# Nanobody design against ribosomal protein uL29

The target is large ribosomal subunit protein uL29 from the Parcubacteria group.

Target sequence: MDFQDISKKSKEDLQTLLSEQREELRELRFKLAANQLKSVRKVRVARNTIARIQTRLKQMQSEETTTA

Starting nanobody, numbered sequentially along the chain: QVQLVESGGGLVQTGGSLRLSCAASGRTSSIKLYGWFRQAPGKEREFVSSITRSRGFTFYANSVKGRFTISRDNAKNTVYLQMNSLKAEDTAVYYCAATEVLLPFDDDPRDWDYWGQGTQVTVSS

The predicted pose of the binder on its target:
Amino acid sequence: MDFQDISKKSKEDLQTLLSEQREELRELRFKLAANQLKSVRKVRVARNTIARIQTRLKQMQSEETTTA
Amino acid sequence: QVQLVESGGGLVQTGGSLRLSCAASGRTSSIKLYGWFRQAPGKEREFVSSITRSRGFTFYANSVKGRFTISRDNAKNTVYLQMNSLKAEDTAVYYCAATEVLLPFDDDPRDWDYWGQGTQVTVSS
């Protein structure tokens, strides 16, 4: 999956997704610390997803400032 | 445990449409994400689309964007895949999948917890 799925989402949807992904990352980290998570790759996927959403949100904020 | 049963597959001509359904049963309240994968002969199982259970956010593989639409009905524990403008390369066994982990960009089949038996979609020219 690529950045284009993120770029088609509204700012409000991206903020909700970001909140949900941060909560999911916390759950994954908790399971990892308790030796209940078999694959550390899921933690990396969650972190990468958060970063992609944050990057898009910053782009949208810059676009609003430039055009306003 | 969660059980998934697909239906709606079949034979269709290029440019045609099909609607797949996936009925979920069991402990469905623990599911955070539903998805569709497909596997063509001689190829690996590949991600098609996903939808979050709570908010209904949708995600699509680039090869199906604009042609396929995923939806869900949480009251019926059912997920749908509307497939329009079908092409020969869409021919595959389509699998419904579900997971208790909210990772909508995770396209690795090994990270999904529950699977249906699959339904055949054949697109002829």

All structures and binding effects here are computed predictions that experiments would still have to confirm.

## Candidate 1: D106N and D108F

In the starting nanobody, our first reference, the CDR3 aspartates D106 and D108 form salt bridges with target R41, and D106 also lies against V45. With D106N and D108F, predicted binding is essentially unchanged, so the reference stays. N106 only grazes those target residues, while F108 rests against R41. Either the new packing offsets the lost charge pairs, or those pairs contribute little.

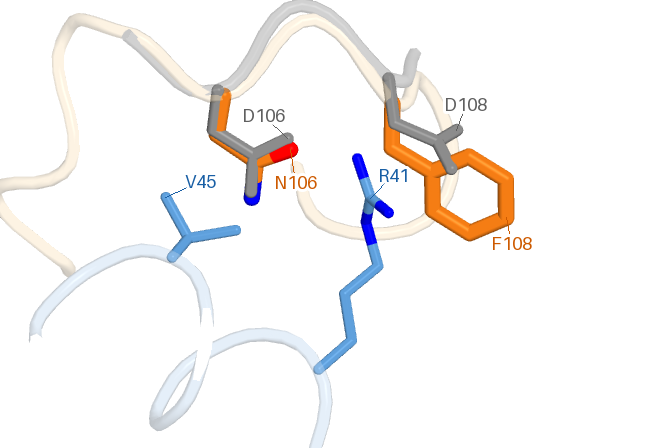
D106N and D108F near target R41 and V45, with old side chains in gray, new ones in orange and target residues in blue. Throughout, dashed lines are the polar contacts of just the one model drawn; some don't hold up in repeat predictions, and the text doesn't count them.

## Candidate 2: F57L, F59M, L102S and D108N

In CDR2, F57 covers target D13, T16 and L17, and F59 meets D5, K9 and L17. In CDR3, L102 lies against target E20 and E24 and makes backbone hydrogen bonds with Q21 and E24, while D108 pairs with R41. Changing all four is predicted to diminish binding. L57 reaches only target L17, M59 loses L17, S102 keeps only the bond to Q21, and N108 touches R41 without a salt bridge. Thinner packing is a plausible cause, though no single change can be blamed.

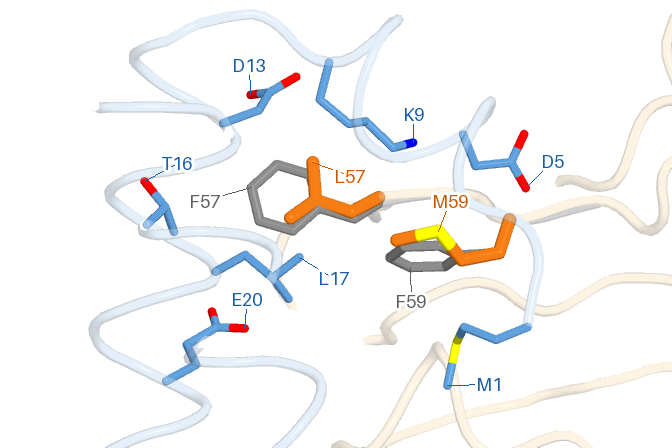
F57L and F59M beside target residues including K9, D13, T16 and L17.

## Candidate 3: L102I and D108T

This candidate changes the nanobody's L102, which sits on target E20 and E24, and D108, a partner of R41. The predicted effect is negative. I102 keeps the backbone bond to target Q21 but loses the bond to E24 and the packing, and T108 scarcely reaches R41. Since candidate 1 tolerates losing D108, I suspect position 102: isoleucine is as hydrophobic as leucine, but branches closer to the backbone and may fit differently.

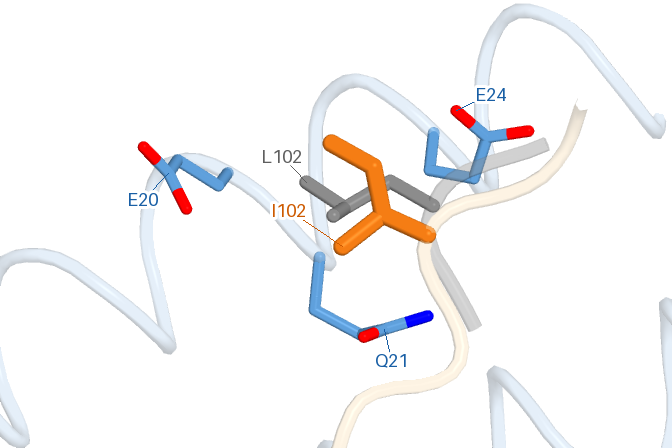
L102I beside target E20, Q21 and E24.

## Candidate 4: T58V, F105W, D106E and D111Y

The nanobody's T58 makes a backbone hydrogen bond to target K9, F105 nestles against M1, I6 and T49, and D106 and D111 pair with R41. This combination is expected to hurt binding. V58 keeps its bond, W105 additionally reaches target F3 and I53, and Y111 hydrogen-bonds to R41 and lies along K42 and V45. However, E106 hardly touches the target, and the unchanged D108 also lets go of R41. The extra aromatic contact may not make up for disturbing this whole acidic cluster.

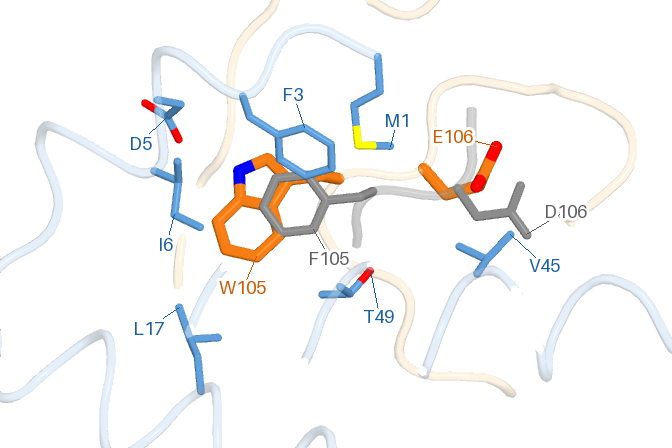
F105W and D106E near target M1, F3, I6, V45 and T49.

## Candidate 5: R55M and L103Y

R55 in CDR2 leans on target T16, and L103 in CDR3 fits against K42, V45 and A46. With methionine and tyrosine in their places, predicted binding is much weaker. No reliable binding pose emerges, so contacts cannot explain the result. One possibility is that tyrosine is too bulky or polar for the site that holds leucine.

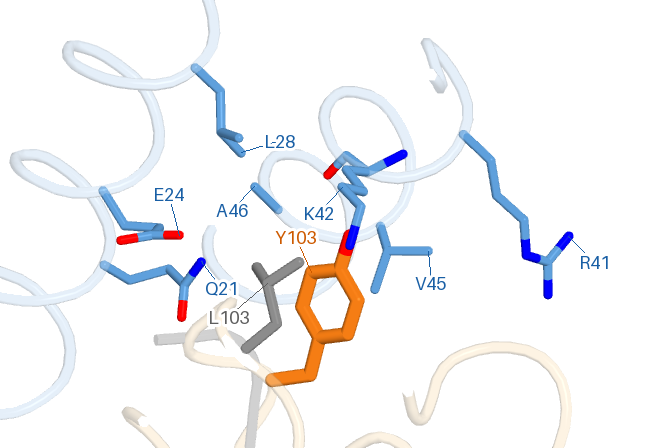
L103Y with nearby target residues including K42, V45 and A46.

## Candidate 6: K32Y and F59L

K32 in CDR1 forms salt bridges with target E24 and E27, while the F59 ring lies against D5, K9 and L17. The candidate is expected to be a far weaker binder, and its position on the target is uncertain. Removing a positive charge opposite glutamates could be costly, as could shrinking the ring, but the two effects cannot be separated.

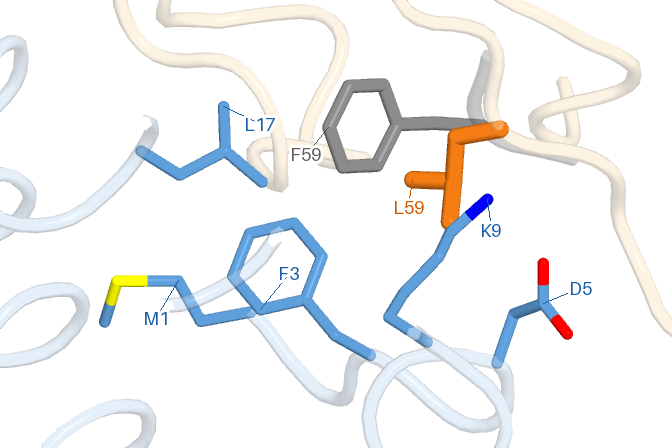
F59L near target D5, K9 and L17.

## Candidate 7: L103F and D108T

Here the changes fall on the nanobody's L103, seated against target K42, V45 and A46, and on D108, paired with R41. They are predicted to diminish binding. F103 retains only target V45, and T108 just brushes R41. The larger ring touches less of the helix than leucine does, which suggests that shape matters more than hydrophobic bulk here.

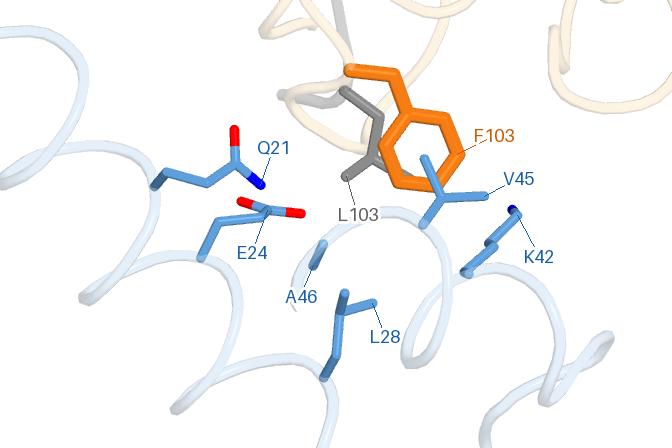
L103F beside target K42, V45 and A46.

## Candidate 8: F57W, V101I, P104E and D106N

The nanobody's F57 covers target D13, T16 and L17, V101 touches E24, P104 grazes M1 and Q21, and D106 pairs with R41. The predicted effect of replacing them is strongly negative. The complex is too uncertain to read contacts from. D106N is tolerated in candidate 1, so I would look first at the larger tryptophan or at the loss of a proline that may shape CDR3.

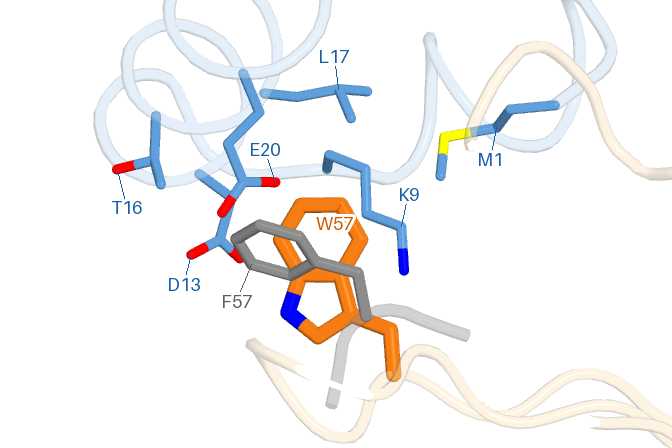
F57W near target D13, T16, L17 and E20.

## Candidate 9: R55S and F57I

Both changes are in CDR2, where R55 rests on target T16 and F57 on D13, T16 and L17. Together they are predicted to boost binding, and this becomes the reference. S55 gains a hydrogen bond to target E20, and I57 keeps the phenylalanine's partners, which leucine does not manage in candidate 2. The smaller pair probably suits this helix face better, even though the nanobody's D108 loses R41 and its N62 loses a hydrogen bond to D2.

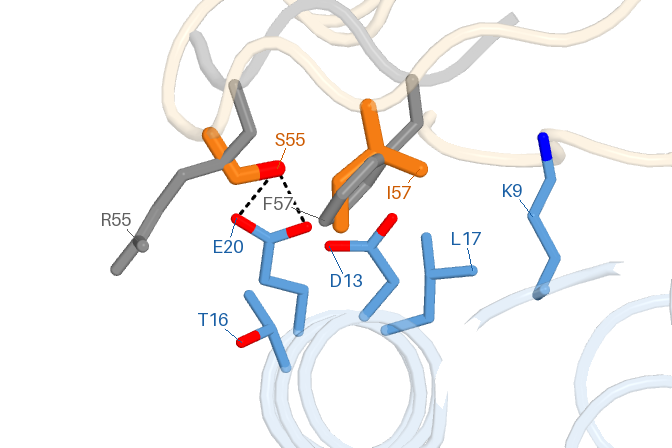
F57I and R55S beside target D13, T16, L17 and E20.

## Candidate 10: L103F and D106S

In the new reference, L103 still sits on target K42, V45 and A46, and D106 still pairs with R41. Changing both is expected to hurt binding. F103 touches target K42 and V45 but misses A46, and S106 makes no consistent contact. The lost salt bridge may contribute, but the echo of candidate 7 points toward a poor fit for the ring.

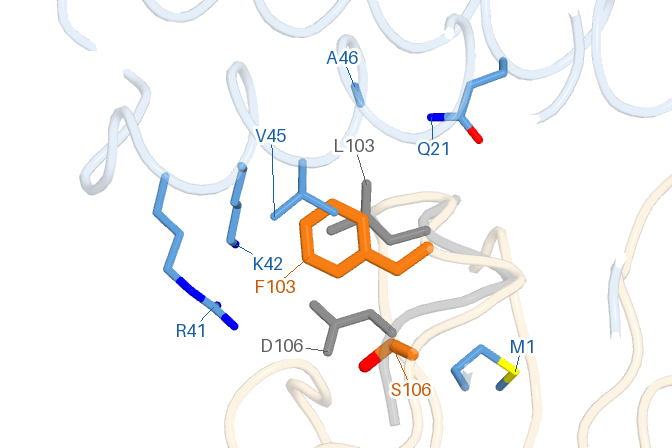
L103F and D106S near target R41, K42, V45 and A46.

## Candidate 11: F59Y and F105V

The nanobody's F59 now lies against target M1, K9 and L17, and F105 against M1, I6 and T49. With tyrosine and valine substituted, predicted binding is far weaker. Y59 keeps the same partners, whereas V105 holds only target M1. Valine is probably too short to span the gap to I6 and T49, although a cost from the tyrosine hydroxyl cannot be excluded.

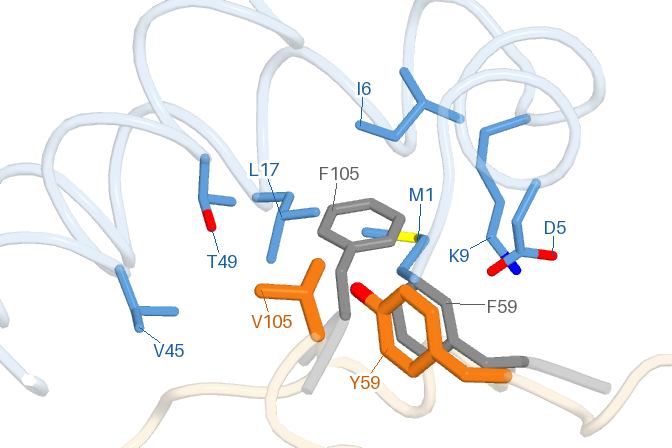
F105V and F59Y near target M1, I6, K9, L17 and T49.

## Candidate 12: T58E, V101I, D106Y and D107F

In the reference, T58 bonds to target K9, V101 touches E24, L28 and K42, D106 pairs with R41, and D107 hydrogen-bonds to the M1 backbone. The candidate is expected to be a weaker binder. E58 keeps the backbone bond, but I101 loses target E24. Y106 lies against target M1, F3 and V45, while F107 only skims D2 and D5. The new rings may not repay the lost polar contacts, or isoleucine may fit less well than valine.

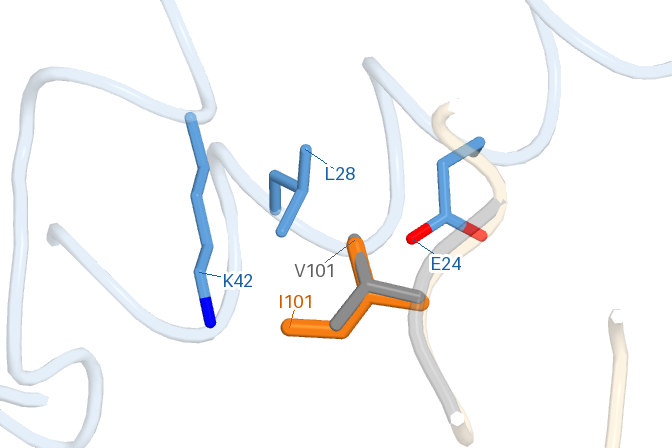
V101I beside target E24, L28 and K42.

## Candidate 13: T58N and F105Y

These changes replace the nanobody's T58, bonded to target K9, and F105, lodged against M1, I6 and T49. The predicted effect is about neutral, and the reference stands. N58 keeps the bond, as one would expect of a backbone interaction. Y105 trades target M1 for F3 while holding I6 and T49, which may be why it is tolerated.

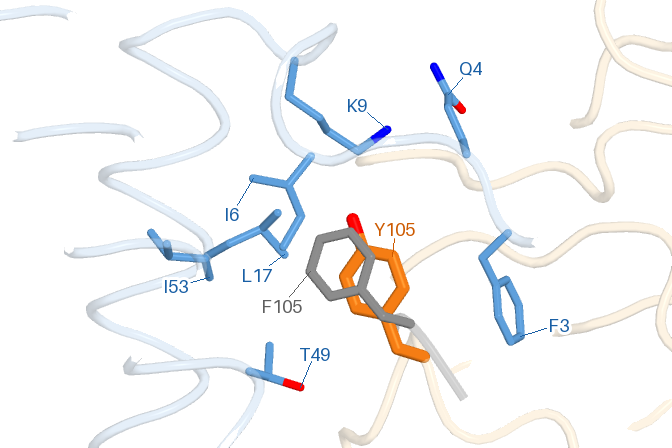
F105Y near target F3, I6 and T49.

## Candidate 14: T58A, F105L, D106S and D107T

The nanobody's T58 bonds to target K9, F105 contacts M1, I6 and T49, D106 pairs with R41, and D107 bonds to the M1 backbone. This set is expected to help binding and becomes the reference. A58 preserves the backbone bond, L105 settles against target Q4, I6 and T49, and T107 touches F3. S106 has no lasting contact, so its old salt bridge appears dispensable here, which also strengthens the case against F103 in candidate 10. A better fit to the target's N-terminal loop is plausible, but the credit belongs to the set.

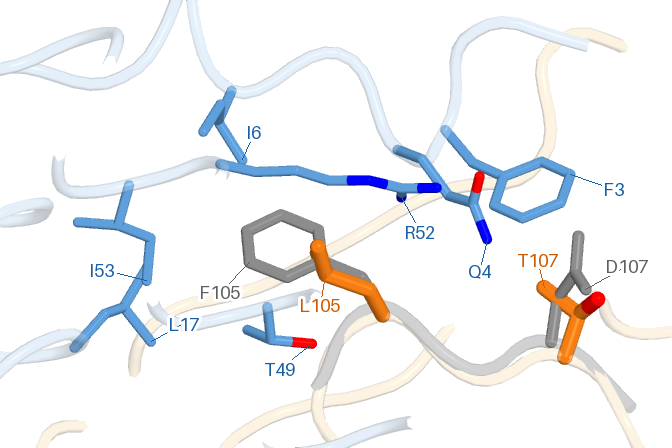
F105L and D107T near target F3, Q4, I6 and T49.

## Candidate 15: T52K and L102R

T52 in CDR2 only brushes target L17 and E20, while L102 lies on E20 and E24 and makes backbone bonds with Q21 and E24. Making both positions basic is predicted to diminish binding sharply. No dependable pose is found, leaving the cause open. Positive charges would seem to suit these glutamates, but long side chains may not fit, and serine and isoleucine at 102 also accompany predicted losses.

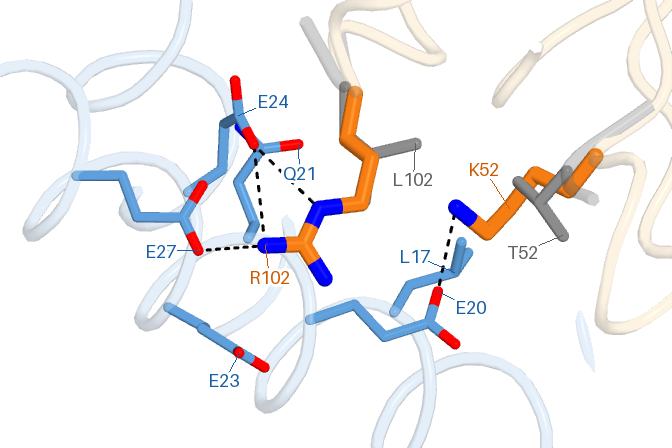
L102R and T52K near target L17, E20, Q21 and E24.

## Candidate 16: S54I, S55R, L103I and L105Y

The nanobody's S54 grazes target E20, and S55 hydrogen-bonds to it. L103 meets target K42, V45 and A46, and L105 meets Q4, I6 and T49. With all four changed, predicted binding is much weaker. The modelled placement is unreliable, so contacts offer no explanation. Arginine at 55 and tyrosine at 105 each permit a defined pose in earlier designs, so the isoleucines, or the combination itself, are more suspect.

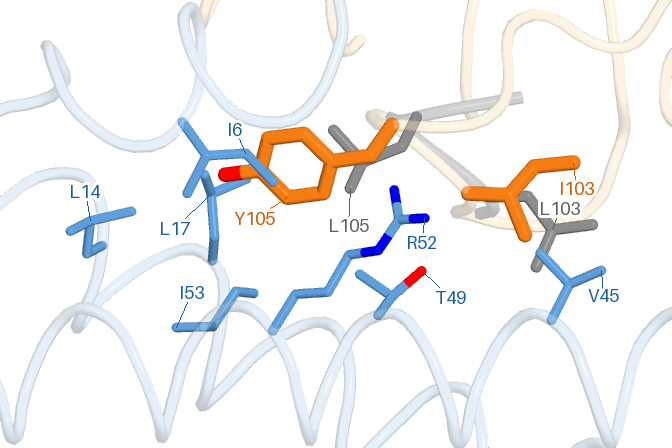
L105Y and L103I near target I6, L17, V45 and T49.

## Candidate 17: S54R and W112F

S54 in CDR2 sits just within reach of target E20, and W112 in CDR3 has no persistent target contact. The predicted effect of this pair is positive, and both changes are kept. R54 forms salt bridges with target E20 and E23, while F112 stays out of the interface. The arginine is the likelier contributor, bringing a complementary charge to the acidic helix, though an indirect effect of F112 remains possible.

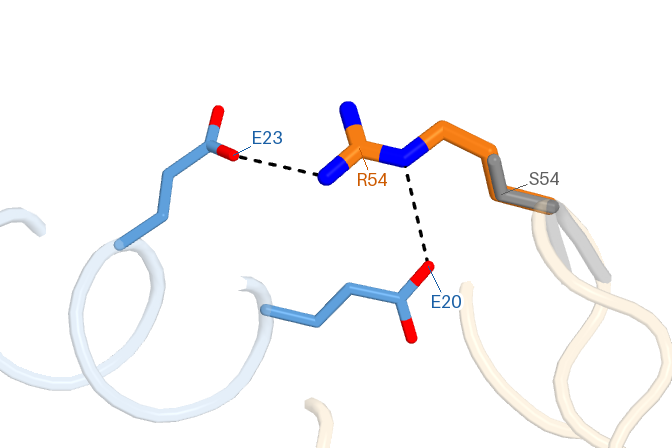
S54R beside target E20 and E23.

## What the predictions favor

Candidate 17 is the best design overall, with a confidently modelled interface and much stronger predicted binding than the start. It carries S54R, R55S, F57I, T58A, F105L, D106S, D107T and W112F.

Final sequence: QVQLVESGGGLVQTGGSLRLSCAASGRTSSIKLYGWFRQAPGKEREFVSSITRRSGIAFYANSVKGRFTISRDNAKNTVYLQMNSLKAEDTAVYYCAATEVLLPLSTDPRDFDYWGQGTQVTVSS

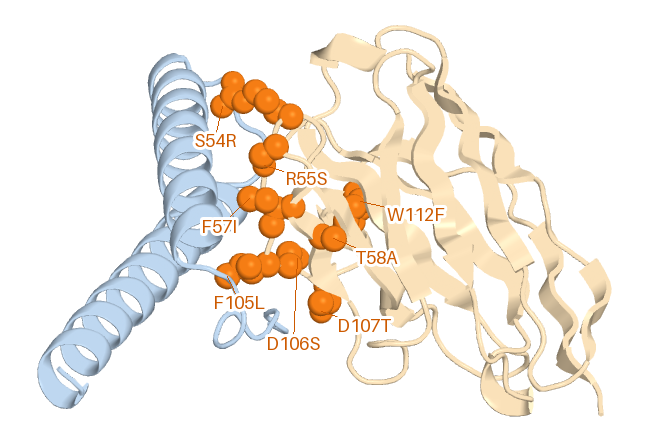
The final complex, with the target in pale blue, the nanobody in pale orange and side chains that differ from the start as orange spheres.

The predictions favor well-placed polar groups along the target's acidic helix: nanobody K32 opposite target E24 and E27, R54 opposite E20 and E23, and a small hydrogen-bonding S55 beside E20. Across from target R41, the nanobody's D108 and D111 form salt bridges in the final model, but an acid at 106 appears unnecessary.

Elsewhere, the predictions favor closely fitting hydrophobic side chains. Nanobody I57 and F59 cover target L17 and nearby residues, with P104 also touching L17. Nanobody V101 meets target E24, L28 and K42, L102 lies on E20 and E24, and L103 fits against K42, V45 and A46. Position 105 seems to need enough reach for target I6 and T49. Leucine provides it and, with T107, also engages the N-terminal loop. Position 58 is permissive, keeping its backbone bond to target K9 with every side chain tried.

The predictions argue against rings at 103, valine at 105, and replacing K32, F59, V101, L102 or L103, although these changes are only ever tested alongside others. For this target, they favor matching shape and charge over adding bulk.